Designing a minibinder for a 4'-phosphopantetheinyl transferase

Our target is a 4'-phosphopantetheinyl transferase from Marinobacterium lutimaris, or possibly one domain of it.

Here is the target sequence: MLSRLNNAEVRVWLTRTNARPINELLALLEPTLSDSERARLGKILSPRRRKEYLMARALMRHALGSEHQEVWETLRFYETGARPEISSARKDIEFSLSHSRQLLCMAIGGSPVGIDCEWRGRKFRPELNEYLNSADDRAVLARLGQLAEDEHPVFSWCLREAWYKASAQHQKTAAAAIPLRRILDSGWQFQIFRISNHFGVIAAQQKFKVEALYCSPFRYELSLNTLEHDRIDHDKIVEATRP

And here is our starting binder, 75 residues long: MDEDELDEALDKLTDKQRKAFRKVADEAFEKFKKKMKKLGIDVDEFKDDFIEKLAYFIFGKGPAFLKKFFKSLGL

Computed backbone of the complex, before any changes:
């Protein structure tokens, strides 16, 4: 059984869109889908994206059921905005979801948390890439010895996305327009992680430990002791890159 | 066109465009299925693959083609 999370812990649950046959998964999920989930599912044109949606909903049910020792069939999710709302009495759960190229990640914590993962080969639009490679951002990136040079664009993007999700910012300006230095100087804490051909960032309000699990929803879960992750020591970098 | 580019294109569709594409895709697959059935071949298991590939084809042709495509559907 999983230990209870405290405010300095984040558990990262991982799965892949092909972890189970999708027709088997749909049969299991169908009785538990809310009207809003059914409506959302019915609007998805791409079968690939439909499979990703279903697997994400399976991951959410499996992970939250395990975290709270509840029967996953009793969890109800409603599409109310940027992320689903849980109808159960689990208001003390904070979570964030991300997916990229068949990888699905869910971060769960006792305090606000964000996660973003991306396939390393992701190409960004030229307009966005300009923001990701500003002169100020390059100075910050050059001091991150934890990153290979070819990881700079995906890190810059993942950091912004994870921070935005964790902070619940309703900004008029897209997260990409905010300099990395301001995000790193925000008081939030960050860790990078690497798995297969993916890179990711986790954000939380305070320094945190990461525990990782892989799961095949509703079948098994395994500790993923080999997840490469590392805390970003940004205080030193922010001071060193001060104008 | 890669997967991220397709997702971006699909996300830009209006509800009317989304419904129109779904209708075209479903109708195209049904016509394909009927032709294959006359040859003794059941292709029902490949519907998802057919729709995904059709999306790549249509959206991969670029903005000029997409404008013509939706205009021909009354949009």
């Amino acid at each position: 059984m999983l230990s209870r999370l405290n405010n300095a812990e984040v558990r990262v649950w991982l799965t892949r869109t092909n972890a189970r046959p999708i027709n088997e998964l749909l049969a299991l999920l169908e009785p538990t889908l809310s009207d809003s989930e059914r409506a959302r599912l019915g609007k998805i044109l791409s079968p690939r994206r439909r499979k990703e949606y279903l697997m994400a909903r399976a991951l959410m049910r499996h992970a939250l059921g395990s975290e709270h020792q509840e029967v996953w069939e009793t969890l109800r999710f409603y599409e109310t905005g940027a992320r689903p709302e849980i109808s159960s009495a689990r208001k003390d759960i904070e979570f964030s979801l991300s997916h990229s190229r068949q990888l699905l990640c869910m971060a769960i914590g006792g305090s606000p948390v964000g996660i973003d993962c991306e396939w390393r080969g992701r190409k960004f639009r030229p307009e966005l890439n300009e923001y990701l490679n500003s002169a100020d951002d390059r100075a910050v990136l050059a001091r991150l010895g934890q990153l290979a040079e070819d990881e700079h664009p995906v890190f810059s993007w993942c950091l912004r996305e994870a921070w935005y999700k964790a902070s619940a910012q309703h900004q008029k300006t897209a997260a990409a327009a905010i300099p990395l230095r301001r995000i790193l100087d925000s008081g939030w804490q960050f860790q990078i992680f690497r798995i297969s051909n993916h890179f990711g960032v986790i954000a939380a309000q305070q320094k945190f430990k990461v525990e990782a699990l892989y799961c095949s929803p509703f079948r098994y879960e395994l500790s993923l002791n080999t997840l490469e992750h590392d805390r970003i020591d940004h205080d030193k970098i922010v001071e060193a890159t001060r104008p | 066109m890669d997967e991220d580019e397709l997702d971006e294109a699909l996300d830009k569709l209006t509800d009317k465009q989304r419904k129109a594409f779904r209708k075209v895709a479903d109708e195209a697959f049904e016509k394909f299925k009927k032709k294959m059935k006359k040859l003794g071949i059941d292709v029902d298991e490949f519907k998802d693959d057919f729709i995904e590939k059709l999306a790549y084809f249509i959206f991969g042709k670029g903005p000029a083609f997409l404008k013509k495509f939706f205009k021909s559907l009354g949009l």

The site is rich in positive charge. A target loop carrying Leu45 and Ser46 runs into a helix bearing Pro47, Arg48 and Arg49, while Arg101 and Arg125 sit on other loops. At the start, the binder's first helix faces the arginines, its second meets Leu45, and its third lies against Pro47.

All the structures and effects we discuss come from computer prediction, and none has been confirmed by experiment. Each mutation is in the binder, and each mutant is compared with the working design, our best so far.

1. We begin with E52D/F59E, in the third helix. The binder's Glu52 hydrogen-bonds to the target's Ser46, rests against Pro47 and pairs with Arg48, while Phe59 has no steady partner. The combination is expected to hurt, and the model cannot place the binder reliably. Aspartate may be too short for glutamate's job, but we cannot separate the two mutations.

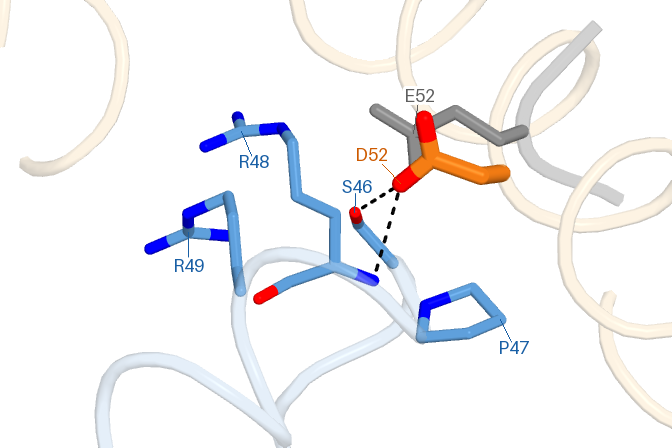
E52D with the target's Ser46, Pro47, Arg48 and Arg49; in all close-ups the old side chain is gray, the new one orange and target residues blue. The close-ups each come from a single predicted structure, whose polar contacts are dashed; some don't hold up in repeat predictions, and the text doesn't count them.

2. Next comes D7S/R22H. Asp7, in the first helix, forms salt bridges with the target's Arg48 and Arg49. Arg22, in the second, touches Leu45 and hydrogen-bonds to the backbone of Gly42 and Ile44. This mutant is predicted to be damaging, and its placement is uncertain. Lost charge at 7 or lost reach at 22 could be responsible.

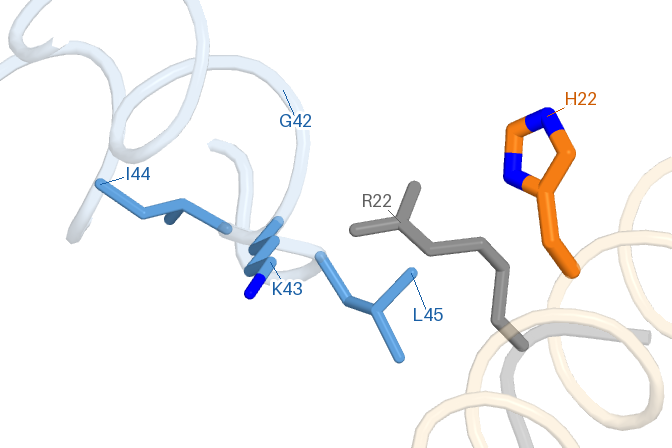
R22H beside target residues Gly42 to Leu45.

3. D11E lengthens a first-helix aspartate that pairs with the target's Arg49. We expect it to hurt. No trustworthy arrangement emerges, and since the charge is preserved, the cause is unclear.

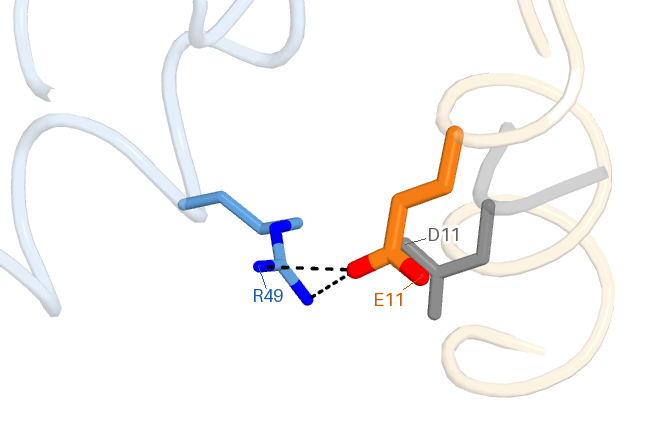
D11E and the target's Arg49.

4. R22M puts methionine in place of the arginine that bonds to the target's Gly42 and Ile44 backbone. The change is predicted to be damaging, with the docking left unresolved. A methionine side chain cannot donate those hydrogen bonds, which may matter in this version of the interface.

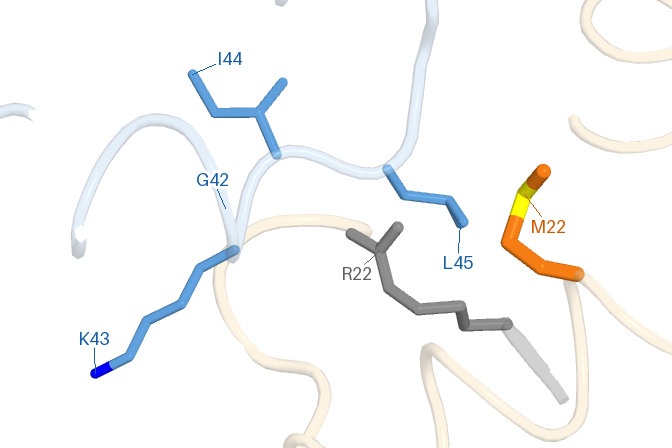
R22M near the target's Gly42, Lys43, Ile44 and Leu45.

5. L6M/R22L replaces that same arginine along with Leu6, a first-helix residue that only grazes the target's Arg48. Together they are expected to hurt. We have no dependable complex to inspect; leucine also forfeits the arginine's hydrogen bonds, but Met6 may share the blame.

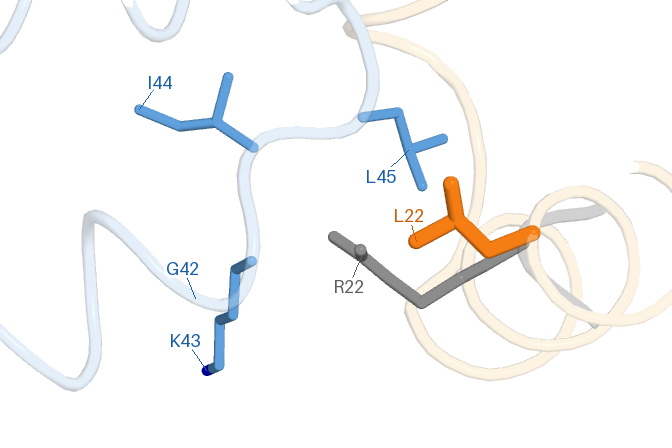
R22L overlaid on the working design's pose, with target residues Gly42 to Leu45.

6. E8R reverses the charge of a first-helix glutamate paired with the target's Arg125. The prediction is that this is damaging. The binder's position is uncertain, though turning attraction into repulsion is a plausible cause.

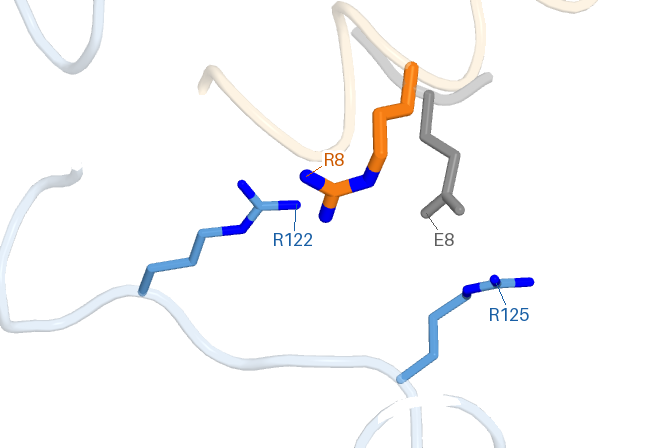
E8R overlaid on the working design's pose, with the target's Arg122 and Arg125.

7. L13Y/R18Q alters two neighbors of the target's Leu45: Leu13, which brushes it from a binder loop, and Arg18, which leans on it from the second helix. The pair is expected to hurt. Without a credible docking, we cannot tell whether tyrosine's bulk or glutamine's shorter reach matters.

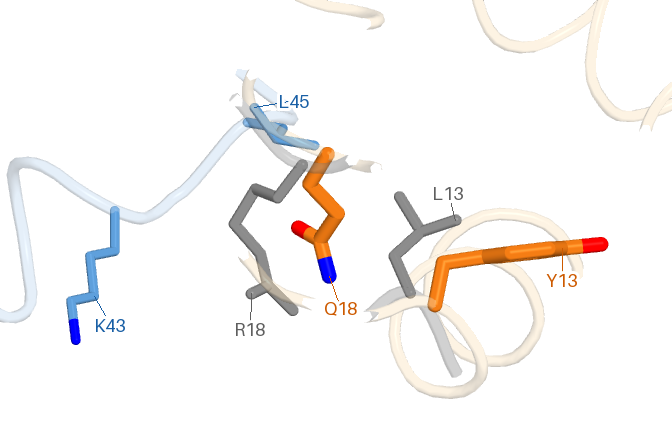
L13Y/R18Q overlaid on the working design's pose, with the target's Lys43 and Leu45.

8. In Y56K, the residue replaced is a third-helix tyrosine in marginal contact with the target's Arg48. Lysine here is predicted to be damaging, and the model settles on no convincing complex. A positive charge beside that arginine may be unwelcome.

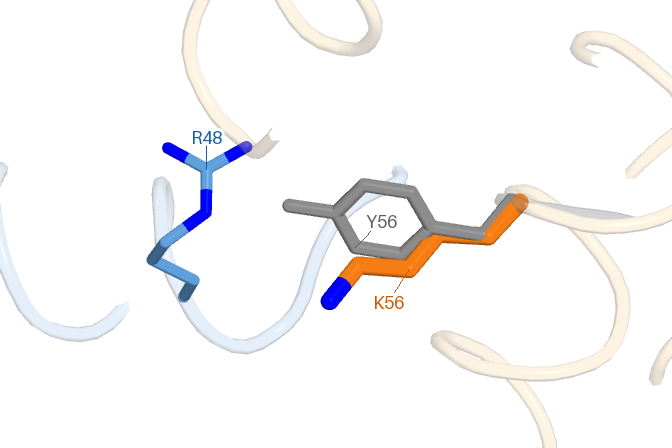
Y56K overlaid on the working design's pose, with the target's Arg48.

9. E3Q neutralizes Glu3, in the first helix, which lies against the target's Arg48 and Arg101, pairs with Arg48, and sits near the target's own Glu52. It is expected to hurt. The placement is doubtful, but the lost attraction probably outweighs any relief from the neighboring acid.

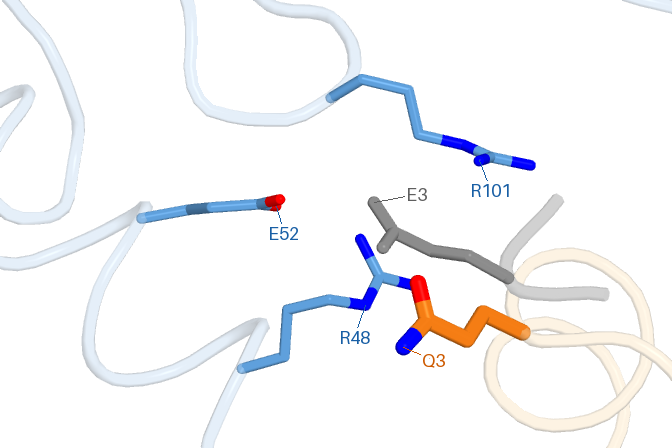
E3Q among the target's Arg48, Glu52 and Arg101.

10. L10E introduces an acid into the first helix, where leucine only skims the target's Leu45, Ser46 and Arg49. This is predicted to be highly advantageous, and it becomes the working design. Glu10 hydrogen-bonds to the Leu45 backbone, fits against Leu45 and Arg49, and forms a salt bridge with Arg49. Elsewhere, the binder's Asp4 picks up Arg122 and Arg18 bonds to the Lys43 backbone, while Arg22 releases Ile44. Glutamate probably suits this spot because it satisfies both an exposed backbone and a positive neighbor.

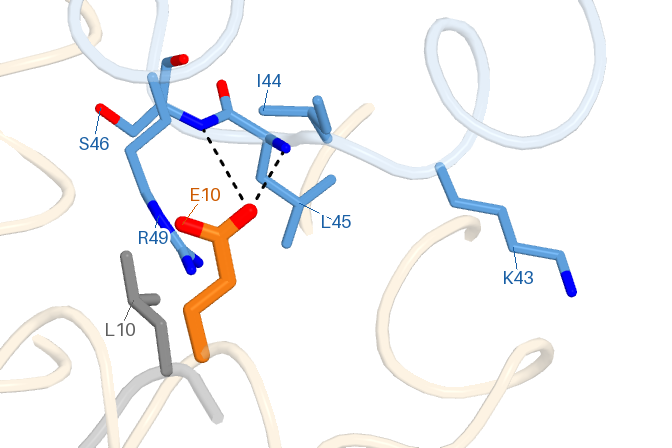
L10E with target residues Lys43 to Ser46 and Arg49.

11. We return to R22M, now with Glu10 present. Arg22 still touches the target's Leu45 and bonds to the Gly42 backbone. The mutation is predicted to be tolerated, with essentially no change, so the working design stays. Met22 keeps the Leu45 contact and the binder's Phe59 joins it, while Arg18 loses its bond to Lys43. Perhaps Glu10's hold on the loop makes the arginine dispensable.

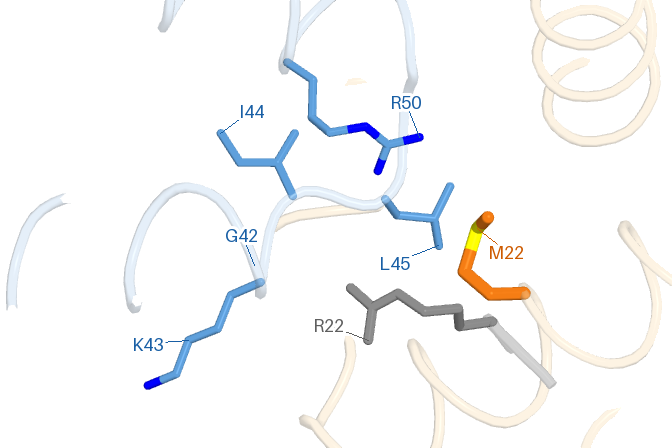
R22M with target residues Gly42 to Leu45 and Arg50.

12. We also revisit D11E, with Asp11 still paired to the target's Arg49. Once more, it is expected to hurt. Glu11 keeps the salt bridge and even nestles against Arg49, so the contacts do not explain the loss.

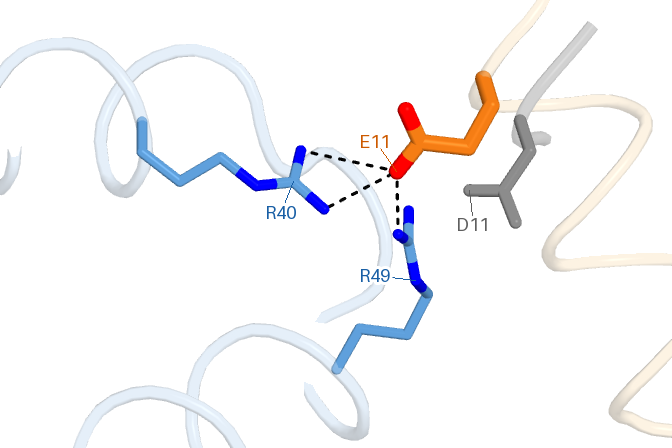
D11E with the target's Arg40 and Arg49.

13. R18K exchanges one positive residue for another. Arg18 bonds to the target's Lys43 backbone and touches Leu45. Lysine is expected to help, and we carry it forward. It retains only the Leu45 contact, but the binder's Asp15 now meets Lys43, Asp48 pairs with Arg50, and Phe59 reaches Leu45. Meanwhile, Asp4 loses Arg122, and Arg22 leaves Gly42 and the Leu45 side chain. The benefit may come from this wider resettling.

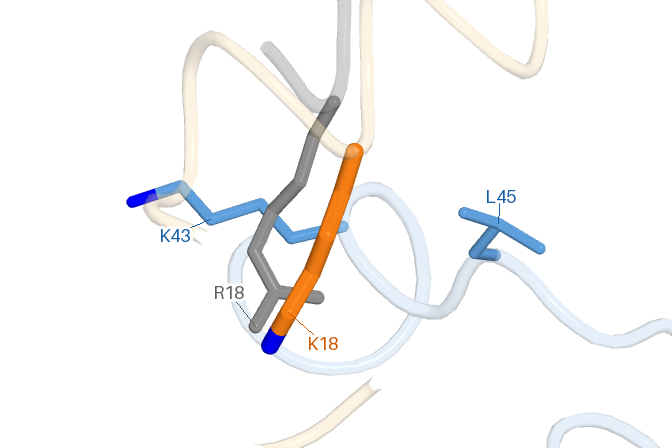
R18K beside the target's Lys43 and Leu45.

14. Now consider R22M/A55M. Arg22 currently bonds to the target's Leu45 backbone but sits near the like-charged Arg50, and Ala55, in the third helix, scarcely reaches Leu45. The pair is predicted to be advantageous and joins the working design. Both methionines contact Leu45, and Met55 also touches Ser46, although Lys18 leaves Leu45 and the binder's Asp48 loses Arg50. Better burial of the leucine and less repulsion are likely reasons. R22M alone was neutral earlier, but in a different background, so the credit stays with the pair.

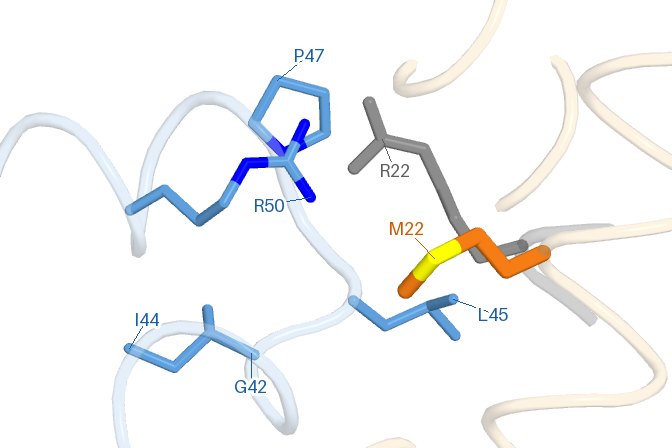
R22M with the target's Gly42, Ile44, Leu45, Pro47 and Arg50.

15. D4W/D7Y makes two first-helix acids aromatic. In the current model, Asp4 pairs with the target's Arg101 and Arg122, and Asp7 with Arg48 and Arg49. We expect this to hurt. Trp4 lies against His99, Ser100 and Arg122, while Tyr7 touches Arg49 and hydrogen-bonds to the target's Glu52. The salt bridges at both positions vanish, as does the one from the binder's Glu52 to Arg48. Added surface apparently cannot repay the lost charge.

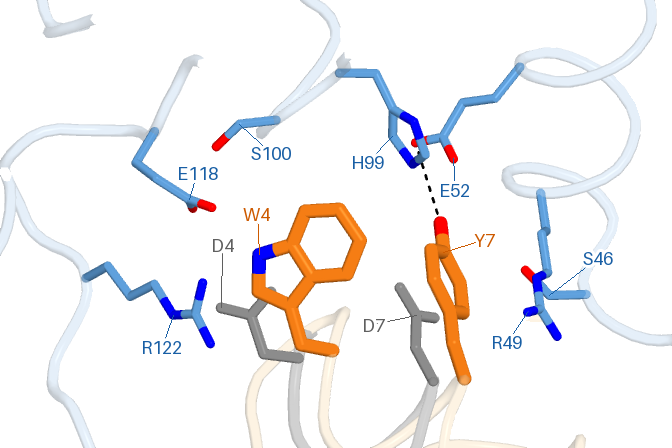
D4W/D7Y with the target's Ser46, Arg49, Glu52, His99, Ser100, Glu118 and Arg122.

16. E3W replaces Glu3, which now pairs with both Arg48 and Arg101 of the target. Tryptophan is predicted to be damaging. It touches those arginines and Gln102 but forms no salt bridge. Together with E3Q, this suggests that position 3 needs its charge.

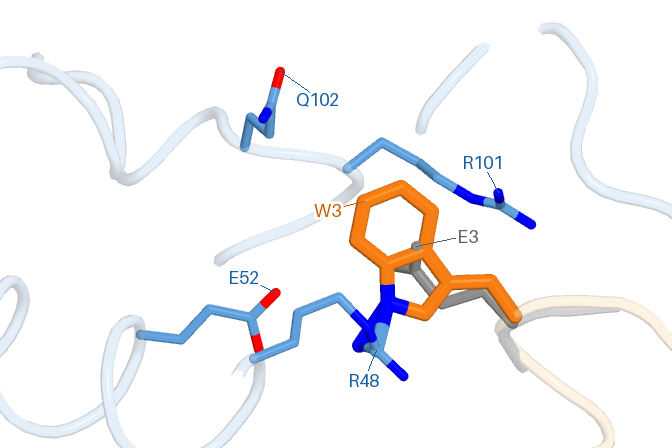
E3W with the target's Arg48, Glu52, Arg101 and Gln102.

17. E5Y/L6D changes adjacent first-helix residues with only glancing contacts, Glu5 with the target's Arg125 and Leu6 with Arg48. This mutant is expected to hurt badly. Tyr5 rests against Arg125, Asp6 finds no stable partner, and the salt bridges from Glu3 to Arg48 and Asp4 to Arg101 disappear. Leu6 may help seat this helix, although the pairing leaves that unproven.

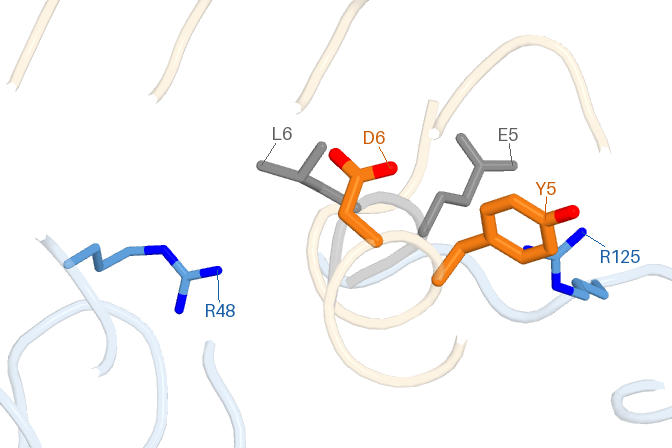
E5Y/L6D with the target's Arg48 and Arg125.

18. D4A trims away the carboxylate that pairs with the target's Arg101 and Arg122. The mutation is predicted to be damaging. Ala4 makes no lasting contact, and the binder's Glu3 also loses Arg101, so Asp4 probably secures this end of the helix.

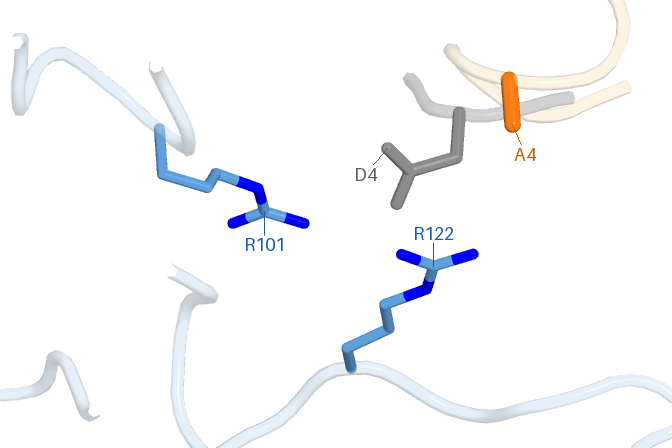
D4A with the target's Arg101 and Arg122.

Our best design therefore carries L10E/R18K/R22M/A55M. It is predicted to be far better than the start, and its interface is modelled with confidence.

Here is its sequence: MDEDELDEAEDKLTDKQKKAFMKVADEAFEKFKKKMKKLGIDVDEFKDDFIEKLMYFIFGKGPAFLKKFFKSLGL

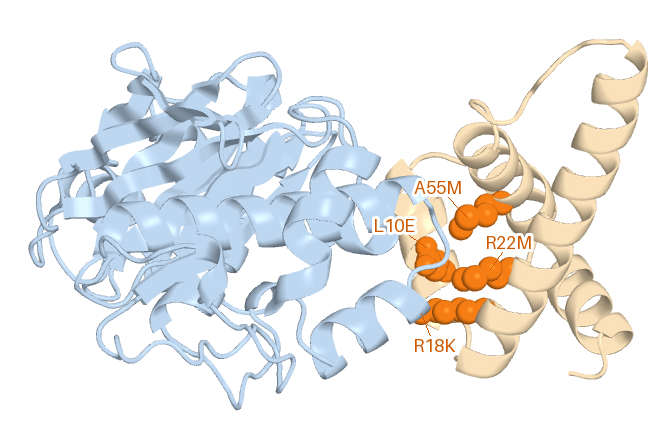
The final complex, with the target pale blue, the binder pale orange and side chains that differ from the start as orange spheres.

So what does this target want? The predictions favor an acidic first helix facing its arginines: Glu3 for Arg48 and Arg101, Asp4 for Arg101 and Arg122, Asp7 for Arg48 and Arg49, Glu8 for Arg125, and Asp11 for Arg49. The clearest gain comes from Glu10, which pairs with Arg49 and, in the final model, bonds to the backbone of Leu45 and Ser46.

They also favor hydrophobic side chains around the target's Leu45, supplied by Phe21, Met22, Met55 and Phe59, with lysine preferred to arginine at binder position 18. Around that patch, the binder's Asp15 pairs with Lys43, its Asp48 and Ile51 meet Pro47, and its Glu52 engages Ser46 and Arg48.

The predictions argue against neutralizing or reversing the acids that face arginines, trading them for aromatic bulk, or lengthening Asp11. Extra acid is not automatically useful either, as the mutant containing Asp6 suggests: a carboxylate seems to pay off where it can reach a partner.